# Reading an Antibody Interface on a Cyclophilin-like Domain

The target is a cyclophilin-like domain-containing protein from bacteria; the sequence shown may be one domain of it.

Target sequence: MSAACPAAAAEKLTITVTVAGKSFTIVLDDSVTTRALTARLPLELRMSDLNGNEKYAALGAPLPTRSERPGQIRAGDFMLFGDDCLVLFYETFPSAYSYTHLGRADDPEGLSQALGDGDVTVLFERKR

Starting antibody Fv, heavy chain (HC) and light chain (LC): VH: QVQLQESGPGLVKPSQTLSLTCSFSGFSLSMIFYEVGWIRQPSGKGLEWLAHIEGSGSKYYNPSLKSRLTISKDTSKNQVSLKITSVTAADTAVYFCARNEDDYINYHDWGQGTLVTVSS VL: DIQMTQSTSSLSASVGDRVTITCRASQDIDNFLSWYQQKPGKAVKLLIYYANNLESGVPSRFSGSGSGTDYTLTISSLQQEDFATYFCLQEYSDPWTFGQGTKLEIK

A model of the two together, with the target as the first chain:
């Protein structure tokens, strides 16, 4: 029997999101898009609220895209609208819009509470 | 309050290109989240979806007509346009534009429609 | 393509009647369905979105119900101004497709 250890579980690509002094983890997809995003971190973004469902902010410079219609958004989903608009969802709802999927928060309820109403400042950082 | 207004040629000869424009008030194409679509209704018939464009610039077309359709937007003029090439009498219809900003709702606000007749 | 069928093309009713208009999808559309009202010379008006949500400003006599492939628009007590053509729209997948319409005539 080979003594070769199976490769460790695929290393998760993660980032830290800090909101109102509380930190949350987003587990990112492993993609050209998320690697490009990670290379730009840290980012401190003033995020606007849309429809009581999501916070969004434009990066000002494009990322690679692979837009698809998800059909249903889940609270904690982290997505890219168009080529430069980061979207952090805090409600579960059906959506007709197209997004590039970036990842998900591992504690969607805690993140939703911290995001609160209205505009909010969010710090995105690489995780050690 | 959002209002949409279609503008078109009224009369187009067969084989020509039909060009339509949708203009907006109370709404700006410089916003991030929206979709604007084109729908037509031949006389005495139902509605047919033609195309839409999202704020992202993503474009979607009815496959039965895709080779003849082009949707575009001009943010500086605050206009969305539709072109239909090689028109025939079957393209005679009232043409509507419609838009939505809400993730849940499609085509919340509609224009009044503009009649286009294809006739020699 | 998803076909939307409104089996009744024309319906006559009196003021005060309860009216139902049905729409059937050729496959499950997961409540991605809206209802519209069209009157001659007027802009099309959204009534119901995501199968059963009443749009702001639409009278409460309108309601939507259904799931899967079968959806219904109900007017609980028909008014004179409800004379119009009613369409469903599926937005589950491209191409988005309308039902052929049901013309509601007031006796």
């Amino acid at each position: 029997m080979s003594a070769a250890c199976p490769a460790a579980a695929a290393e998760k690509l993660t980032i830290t999101v800090t909101v109102a002094g509380k930190s949350f983890t987003i587990v990112l997809d492993d993609s050209v898009t998320t690697r490009a995003l990670t290379a730009r971190l840290p980012l401190e973004l003033r995020m606007s609220d849309l429809n009581g469902n999501e916070k969004y902010a434009a990066l000002g410079a494009p990322l690679p895209t692979r837009s698809e219609r998800p059909g249903q958004i889940r609270a904690g989903d982290f997505m890219l609208f168009g080529d430069d608009c980061l979207v952090l969802f805090y409600e579960t709802f059906p959506s007709a819009y197209s997004y590039t999927h970036l990842g998900r928060a591992d504690d969607p309820e805690g993140l939703s509470q911290a995001l609160g109403d209205g505009d909010v400042t969010v710090l995105f950082e690489r995780k050690r | 309050q959002v209002q949409l207004q279609e503008s078109g040629p009224g009369l187009v000869k067969p084989s020509q290109t039909l060009s339509l424009t949708c203009s907006f008030s109370g709404f700006s194409l410089s916003m991030i989240f929206y979709e604007v679509g084109w729908i037509r209704q031949p006389s005495g018939k139902g509605l047919e979806w033609l195309a839409h464009i999202e704020g992202s610039g993503s474009k979607y077309y009815n496959p039965s007509l895709k080779s003849r359709l082009t949707i575009s937007k001009d943010t500086s003029k605050n206009q969305v346009s539709l072109k239909i090439t090689s028109v025939t009498a079957a393209d005679t219809a009232v043409y509507f534009c419609a838009r939505n900003e809400d993730d849940y709702i499609n085509y919340h606000d509609w224009g009044q429609g503009t009649l286009v007749t294809v006739s020699s | 393509d998803i076909q939307m069928t409104q089996s009744t093309s024309s319906l006559s009713a009196s003021v005060g009647d309860r009216v139902t208009i049905t729409c059937r999808a050729s496959q499950d559309i997961d409540n991605f369905l809206s209802w519209y009202q069209q009157k001659p010379g007027k802009a099309v008006k959204l009534l119901i979105y995501y199968a059963n949500n009443l749009e702001s400003g639409v009278p409460s006599r309108f309601s939507g119900s259904g799931s899967g492939t079968d959806y219904t628009l109900t007017i609980s007590s028909l008014q004179q101004e409800d004379f119009a053509t009613y369409f469903c729209l599926q937005e589950y997948s491209d191409p988005w497709t309308f039902g052929q319409g049901t013309k509601l005539e007031i006796k």

Every structure and binding outcome below is a computed estimate drawn from predicted interfaces, and none has been measured. Residues are numbered sequentially along each chain.

## The end of CDR-H3

The first step makes one replacement, HC N106D, near the end of CDR-H3. In the starting design, N106 sits at the edge of the interface, where it makes only slight contact with the target's A96. The replacement keeps the side chain's size almost unchanged but swaps a neutral amide for a negatively charged carboxylate.

In the event of N106D, affinity for the target will probably decrease, by a plain margin. The starting design remains the incumbent. The model does not settle on a reliable placement for D106, so the contacts cannot explain the loss. One possible reading is that the new charge finds no partner here.

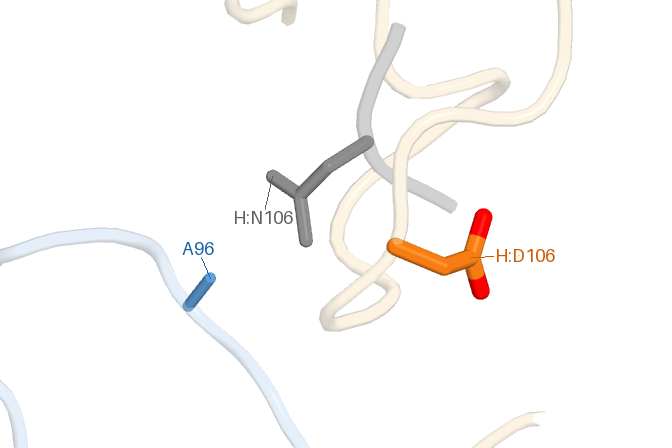
HC N106D beside the target's A96, with the old side chain in gray, the new one in orange and the target residue in blue. The close-ups each come from a single predicted structure, whose polar contacts are dashed; the text counts only contacts that most of the models share.

## The floor of CDR-H1

The next step turns to CDR-H1 with HC E35L. In the incumbent, E35 lies against the aromatic side chain of the target's Y97, and no partner for its negative charge appears among the contacts. Leucine is similar in length but uncharged and greasy.

For the E35L variant, the predicted binding affinity improves by a large margin, and the variant becomes the incumbent. L35 itself makes only light contact with the target's A96 and Y97. More changes around it: HC E54 now packs against Y97 and S98 of the target, and HC N100 forms a hydrogen bond to Y97, while the backbone hydrogen bond from HC E101 to Y97 disappears. A likely reason for the gain is that a charge no longer has to sit unpaired against an aromatic residue.

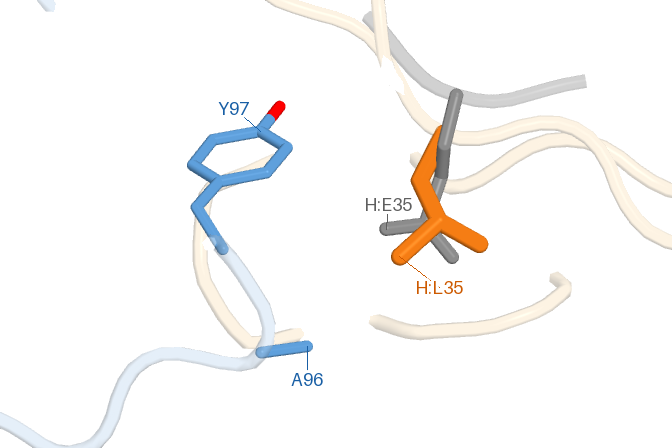
HC E35L beside the target's A96 and Y97.

## The glycine turn of CDR-H2

HC G55 lies in CDR-H2, where it just reaches the target's F81. This step replaces it with aspartate, G55D, giving a position that had no side chain one that is both larger and charged.

Against the target, the G55D variant is predicted to perform far worse than the incumbent, which stays in place. D55 has no dependable modelled position, so no new contact can be read. The result alone leaves open whether charge or bulk is to blame.

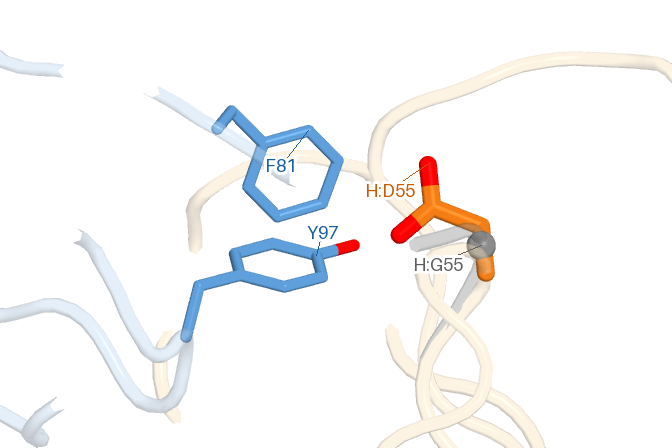
HC G55D near the target's F81 and Y97.

The same glycine is then replaced with asparagine, G55N. The comparison is useful because asparagine has nearly the shape of aspartate without its charge. The starting point is again G55 and its slight contact with the target's F81.

Provided G55N is present, the binder's hold on the target is expected to loosen greatly, and the incumbent is kept. N55 cannot be placed with confidence either. Since the neutral and charged side chains both fare badly, charge alone is an unlikely cause. The shared feature is a polar side chain where glycine has none, close to an aromatic residue.

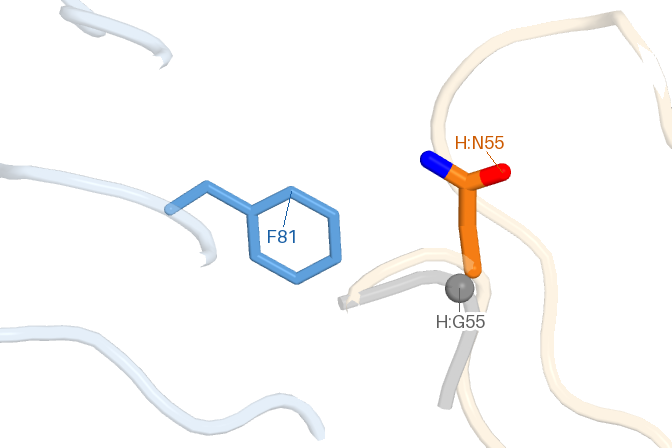
HC G55N near the target's F81.

## Replacements across both chains

This step combines three replacements: HC F33Y, HC D103P and LC D94Y. In the incumbent, HC F33 is a broad hydrophobic contact in CDR-H1, packing on the target's L50, Y56, F81, C85, V87 and Y97. HC D103, in CDR-H3, hydrogen-bonds to N51, packs on F93 and Y97 and shares a backbone-to-backbone hydrogen bond with A96, although it also lies near the like-charged E54. LC D94, in CDR-L3, forms a salt bridge with the target's R69.

In the event of F33Y, D103P and D94Y together, affinity for the target will probably decrease sharply. The incumbent stands. None of the three new side chains has a trustworthy placement, and the step cannot divide the blame among them. One certain loss in chemistry is that tyrosine, being uncharged, cannot replace aspartate in the salt bridge to R69.

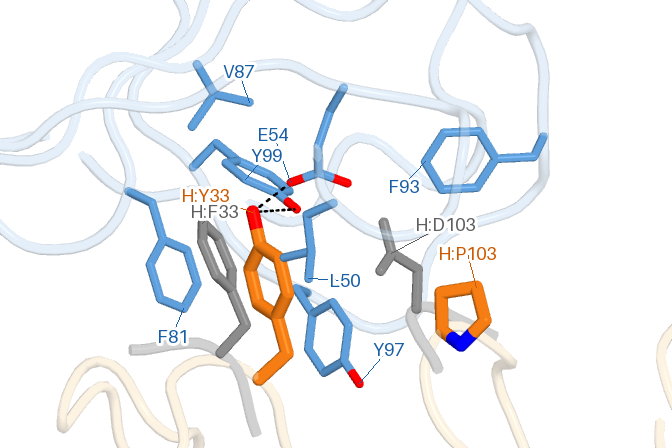
HC F33Y and HC D103P among the target's L50, E54, F81, V87, F93, Y97 and Y99.

Another combination follows: HC L35K, LC F32W and LC Y50S. HC L35 makes its light contact with the target's A96 and Y97. On the light chain, F32 in CDR-L1 packs on G71 and P94, and Y50 in CDR-L2 also packs on P94.

For the variant with L35K, F32W and Y50S, the predicted binding affinity declines by a large margin, so the incumbent is unchanged. The new residues have no clear modelled arrangement, and their effects cannot be separated. Lysine does bring a charge back to position 35, and serine is much smaller than the tyrosine it replaces; either could contribute.

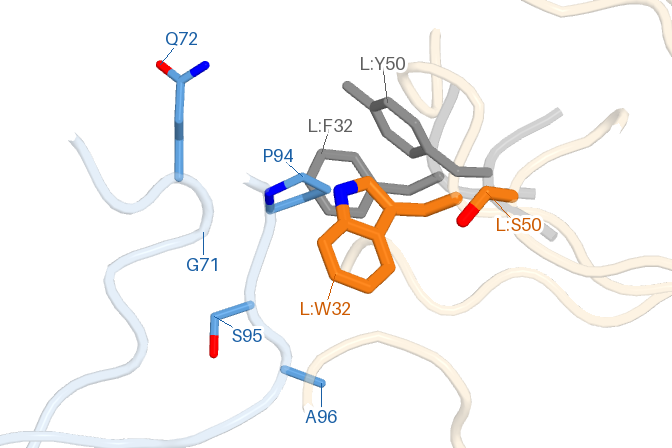
LC F32W and LC Y50S near the target's G71, Q72, P94, S95 and A96.

## The center of CDR-H3 and the edge of CDR-H2

HC D103 now changes alone, to isoleucine: D103I. The incumbent's D103 has the contacts already described, with a hydrogen bond to the target's N51, packing on F93 and Y97, a backbone pairing with A96, and the like-charged E54 close by. Isoleucine removes the charge repulsion, but also the polar group.

Against the target, the D103I variant is predicted to perform far worse than the incumbent, which is retained. I103 has no reliable position of its own in the model. The outcome suggests that relief from E54 does not make up for losing a side chain able to hydrogen-bond to N51.

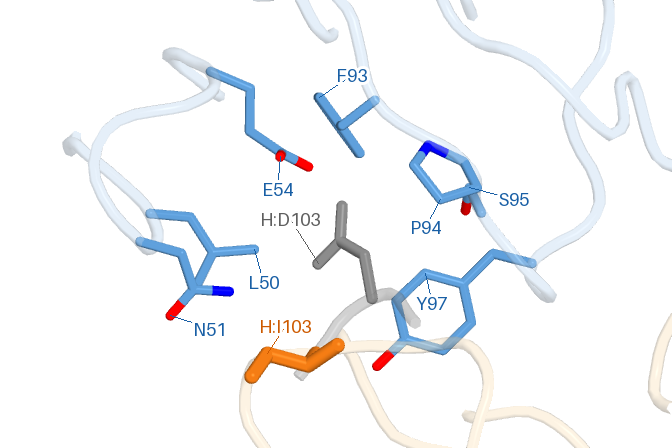
HC D103I, laid onto the earlier design's pose, near the target's L50, N51, E54, F93, P94, S95 and Y97.

The following step is HC S58D, in CDR-H2. S58 is short and makes only marginal contact with the target's S67 and S98. Aspartate is longer, and negatively charged.

Provided S58D is present, the binder's hold on the target is expected to tighten, by a plain margin, and this variant becomes the incumbent. D58 now hydrogen-bonds to S67. Elsewhere, HC D102 gains a backbone hydrogen bond to Y97 and HC I105 packs on A96, while HC F33 loses C85, HC Y104 loses P94 and LC W96 loses A96. The longer polar side chain, able to reach S67, is a probable source of the gain.

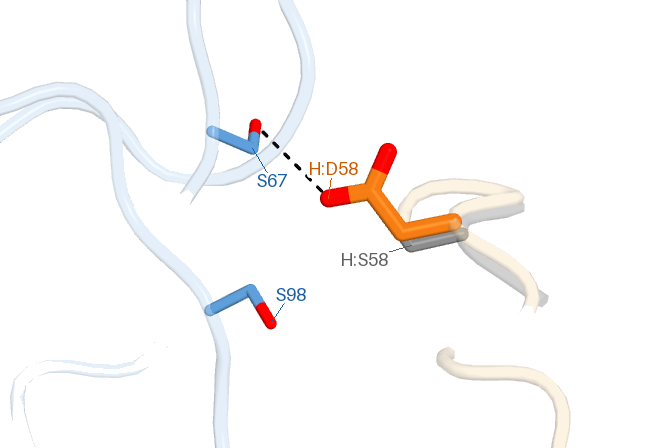
HC S58D beside the target's S67 and S98.

The same position then takes asparagine, D58N. This keeps the size and polarity of the incumbent's D58, which hydrogen-bonds to the target's S67, but removes its negative charge.

In the event of D58N, affinity for the target will probably stay put, and the incumbent is kept. N58 also hydrogen-bonds to S67. It seems that a polar side chain of this length matters here more than a negative charge does.

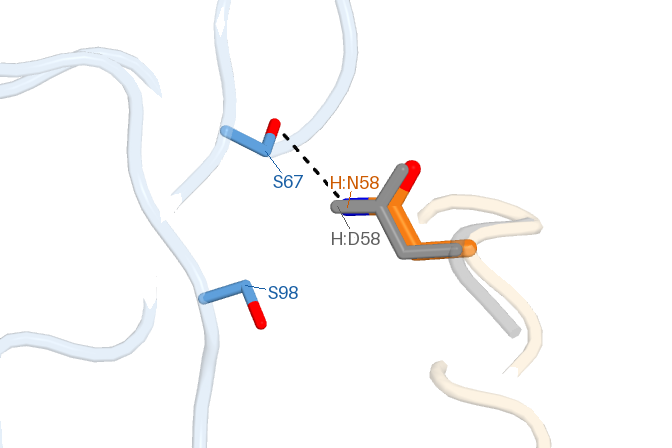
HC D58N beside the target's S67 and S98.

## CDR-H3 and its light-chain neighbor

Three replacements come together in this step: HC N100D, HC D102P and LC E91L. The incumbent's N100 hydrogen-bonds to the target's Y97. D102 packs on N51 and makes a backbone hydrogen bond to Y97. LC E91, in CDR-L3, has no lasting contact with the target.

For the variant with N100D, D102P and E91L, the predicted binding affinity improves by a plain margin, and all three replacements are carried forward in the new incumbent. D100 keeps the hydrogen bond to Y97 and also packs on it. P102 makes a backbone hydrogen bond to N51, and L91 still has no lasting target contact. LC W96 regains its packing on A96, while HC E54 loses packing on S98, HC D103 on Y97 and HC I105 on A96. D100's fuller engagement with Y97 may help, but nothing here isolates its share.

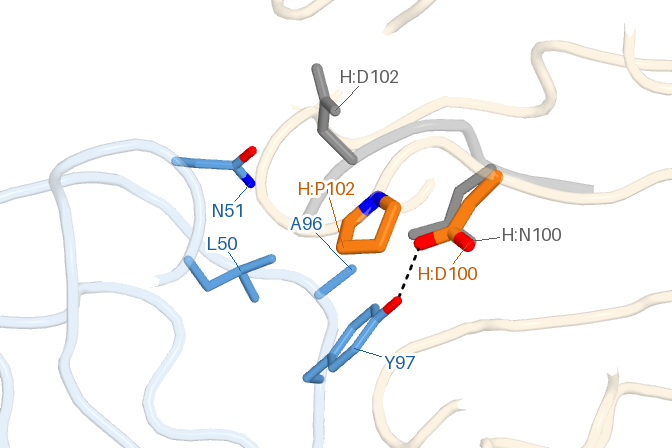
HC N100D and HC D102P near the target's L50, N51, A96 and Y97.

The next step stays in CDR-L3 with LC P95A. P95 has no lasting contact with the target, so the replacement tests a residue that could matter only indirectly.

Against the target, the P95A variant is predicted to perform on par with the incumbent, which stays. A95 makes no lasting contact either. Some contacts appear elsewhere: HC E54 packs on S98, LC Y50 hydrogen-bonds to Q72, and the backbone of LC L91 hydrogen-bonds to R69. They bring no predicted gain, a reminder that added contacts need not mean stronger binding.

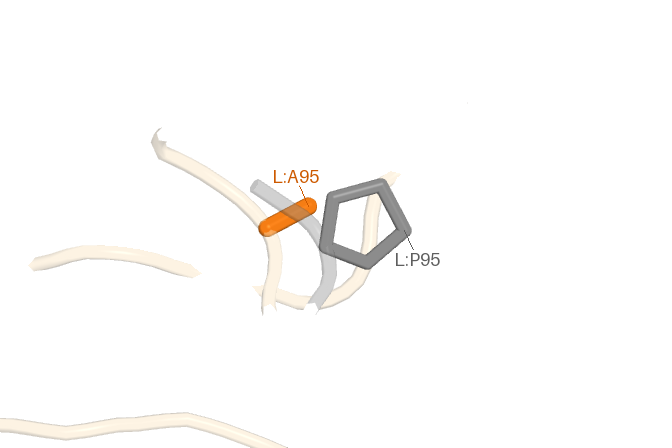
LC P95A, with no target residue close enough to be drawn.

## CDR-H1 and CDR-H2 side by side

This step joins HC F33L, HC L35R and HC Y60I. In the incumbent, F33 packs on the target's L50, Y56, F81, V87 and Y97, and L35 packs on Y97. Y60, in CDR-H2, packs on R69 and hydrogen-bonds to S98.

Provided F33L, L35R and Y60I are all present, the binder's hold on the target is expected to loosen greatly, and the incumbent remains. The model gives no firm placement for the three new residues, and their separate effects are unknown. One plausible cost is at position 60, where isoleucine's side chain cannot form a hydrogen bond to S98.

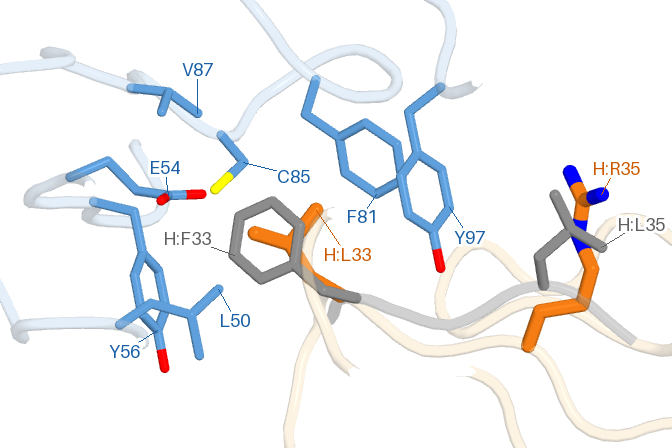
HC F33L and HC L35R among the target's L50, E54, Y56, F81, C85, V87 and Y97.

Position 58 of CDR-H2 returns with D58R. The incumbent's D58 hydrogen-bonds to the target's S67. Arginine is much longer and reverses the charge.

In the event of D58R, affinity for the target will probably decrease, plainly though not drastically. The incumbent holds its place. R58 packs on S67, but the hydrogen bond is gone. HC E54 gains packing on F81 and loses it on Y97, HC F33 loses V87, and LC W96 loses A96. Arginine's greater size may be what disturbs this edge of the interface.

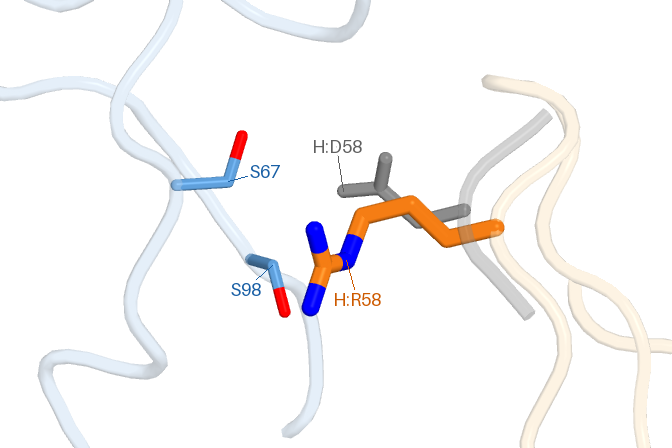
HC D58R beside the target's S67 and S98.

Also in CDR-H2, the next step is HC S56V. S56 is a small polar residue packing on the target's F81. Valine is larger and hydrophobic, which might seem to suit an aromatic neighbor.

For the S56V variant, the predicted binding affinity declines by a large margin, and the incumbent is unchanged. V56 does pack on F81, and on G82 as well, and LC F32 gains S95. Yet HC I32 loses its packing on Y56 and F81, and HC F33 loses V87. Valine's extra bulk probably gains its own contacts at the expense of its neighbors.

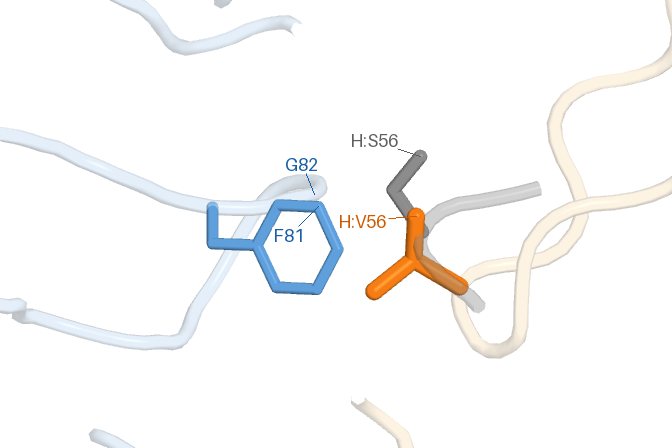
HC S56V beside the target's F81 and G82.

## The aromatic center of CDR-H1

HC F33L now stands alone. The incumbent's F33 packs on the target's L50, Y56, F81, V87 and Y97. Leucine remains hydrophobic, but it is smaller and lacks the aromatic ring.

Against the target, the F33L variant is predicted to perform far worse than the incumbent, which is kept. L33 still packs on L50, Y56, F81 and Y97, but not on V87. In CDR-H2, HC E54 loses its packing on Y97 and its hydrogen bond to S98, and HC D58 loses its hydrogen bond to S67. The smaller side chain seems unable to fill the space that phenylalanine occupies.

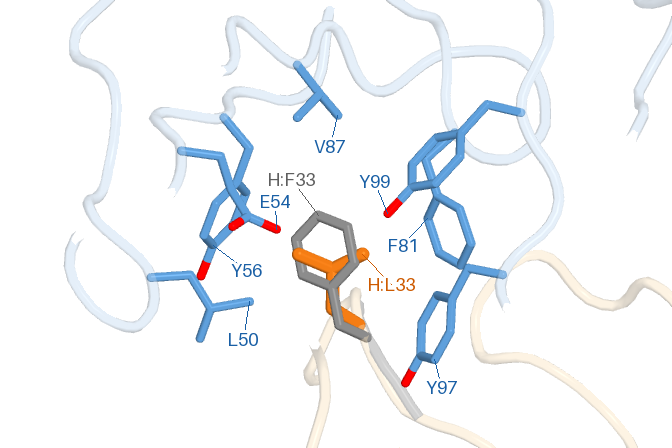
HC F33L among the target's L50, E54, Y56, F81, V87, Y97 and Y99.

The following step combines HC I32L, HC F33Y and HC D103Q. The incumbent's I32 packs on the target's Y56, F81 and C85, and F33 has the contacts just described. D103 hydrogen-bonds to N51 and N53 and packs on F93, with E54 still nearby.

Provided I32L, F33Y and D103Q are present, the binder's hold on the target is expected to loosen greatly, so the incumbent stays. L32 keeps Y56 and F81 but loses C85. Y33 hydrogen-bonds to E54 and Y99 and packs on L50, E54, F81, Y97 and Y99, losing Y56 and V87. Q103 only packs on N51. Elsewhere, HC E54 gains packing on S98, but the backbone hydrogen bonds from HC Y34 to Y97 and from HC P102 to N51 are lost, as is HC Y60's packing on R69. Tyrosine's added polar group may draw position 33 away from its hydrophobic surroundings, though the three effects cannot be separated.

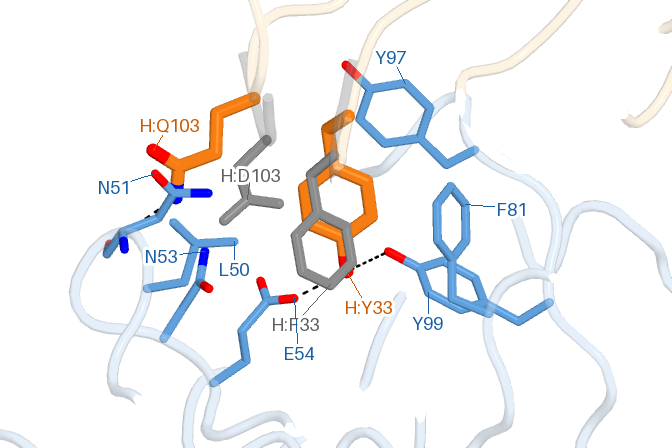
HC F33Y and HC D103Q among the target's L50, N51, N53, E54, F81, Y97 and Y99.

The last step is HC Y34F, which removes only a hydroxyl group. Y34 reaches the target through its backbone, with a hydrogen bond to Y97.

In the event of Y34F, affinity for the target will probably stay put, and the incumbent is retained. F34 makes the same backbone hydrogen bond. That fits a position whose side-chain hydroxyl has no part in the modelled contacts.

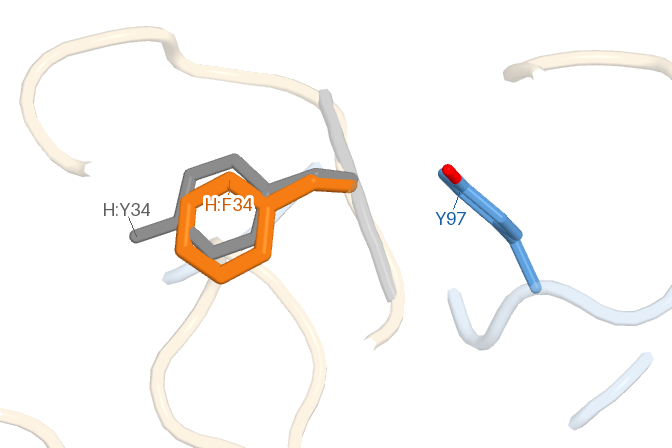
HC Y34F beside the target's Y97.

The overall best design is therefore the incumbent carrying HC E35L, S58D, N100D and D102P with LC E91L. Its predicted affinity is far better than that of the starting design.

Final antibody Fv: VH: QVQLQESGPGLVKPSQTLSLTCSFSGFSLSMIFYLVGWIRQPSGKGLEWLAHIEGSGDKYYNPSLKSRLTISKDTSKNQVSLKITSVTAADTAVYFCARDEPDYINYHDWGQGTLVTVSS VL: DIQMTQSTSSLSASVGDRVTITCRASQDIDNFLSWYQQKPGKAVKLLIYYANNLESGVPSRFSGSGSGTDYTLTISSLQQEDFATYFCLQLYSDPWTFGQGTKLEIK

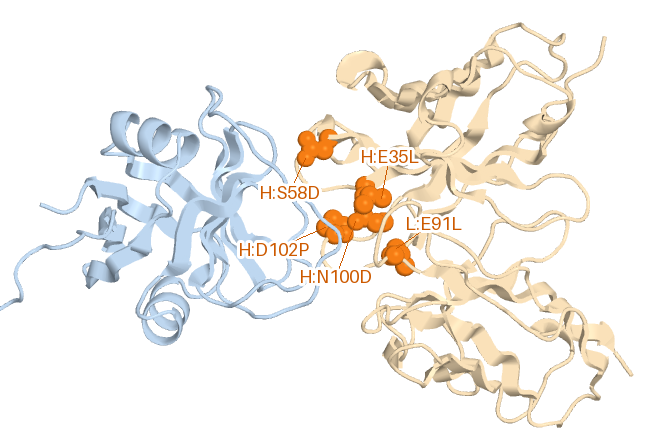
The whole final complex, with the target in pale blue, the binder in pale orange and the side chains that differ from the start as orange spheres.

## What this target wants from a binder

The predictions favor a hydrophobic center in CDR-H1. HC position 33 wants phenylalanine, set among the target's L50, Y56, F81, V87 and Y97. Leucine fails there even alone; tyrosine appears only in failing combinations, so its own effect is less certain. Position 35 favors leucine over glutamate beside Y97. Lysine and arginine there also belong to failing combinations, which makes them doubtful rather than excluded. Position 34 accepts tyrosine or phenylalanine, since its contact comes from the backbone.

CDR-H2 calls for small residues next to F81: glycine at 55 and serine at 56. Aspartate or asparagine at 55, and valine at 56, are best avoided. At 58, a mid-sized polar residue that hydrogen-bonds to S67 is favored. Aspartate and asparagine serve about equally, while arginine does worse. Tyrosine at 60 contacts R69 and S98, though its value is not tested in isolation.

In CDR-H3, aspartate at 103 is favored for its hydrogen bonds to N51 and N53, despite the nearby E54; isoleucine is a poor substitute, and proline and glutamine fail only in company. Asparagine is preferred to aspartate at 106. Aspartate at 100 and proline at 102 arrive together with leucine at LC 91, so the credit belongs to the group.

On the light chain, D94 offers a negative charge to R69, while F32 and Y50 offer aromatic surface to P94. These roles are read from the contacts, because no replacement tests them singly. LC position 95 tolerates proline or alanine. Overall, the predictions favor aromatic and greasy side chains at the center, short polar ones at the rim, and no added bulk where CDR-H2 meets F81.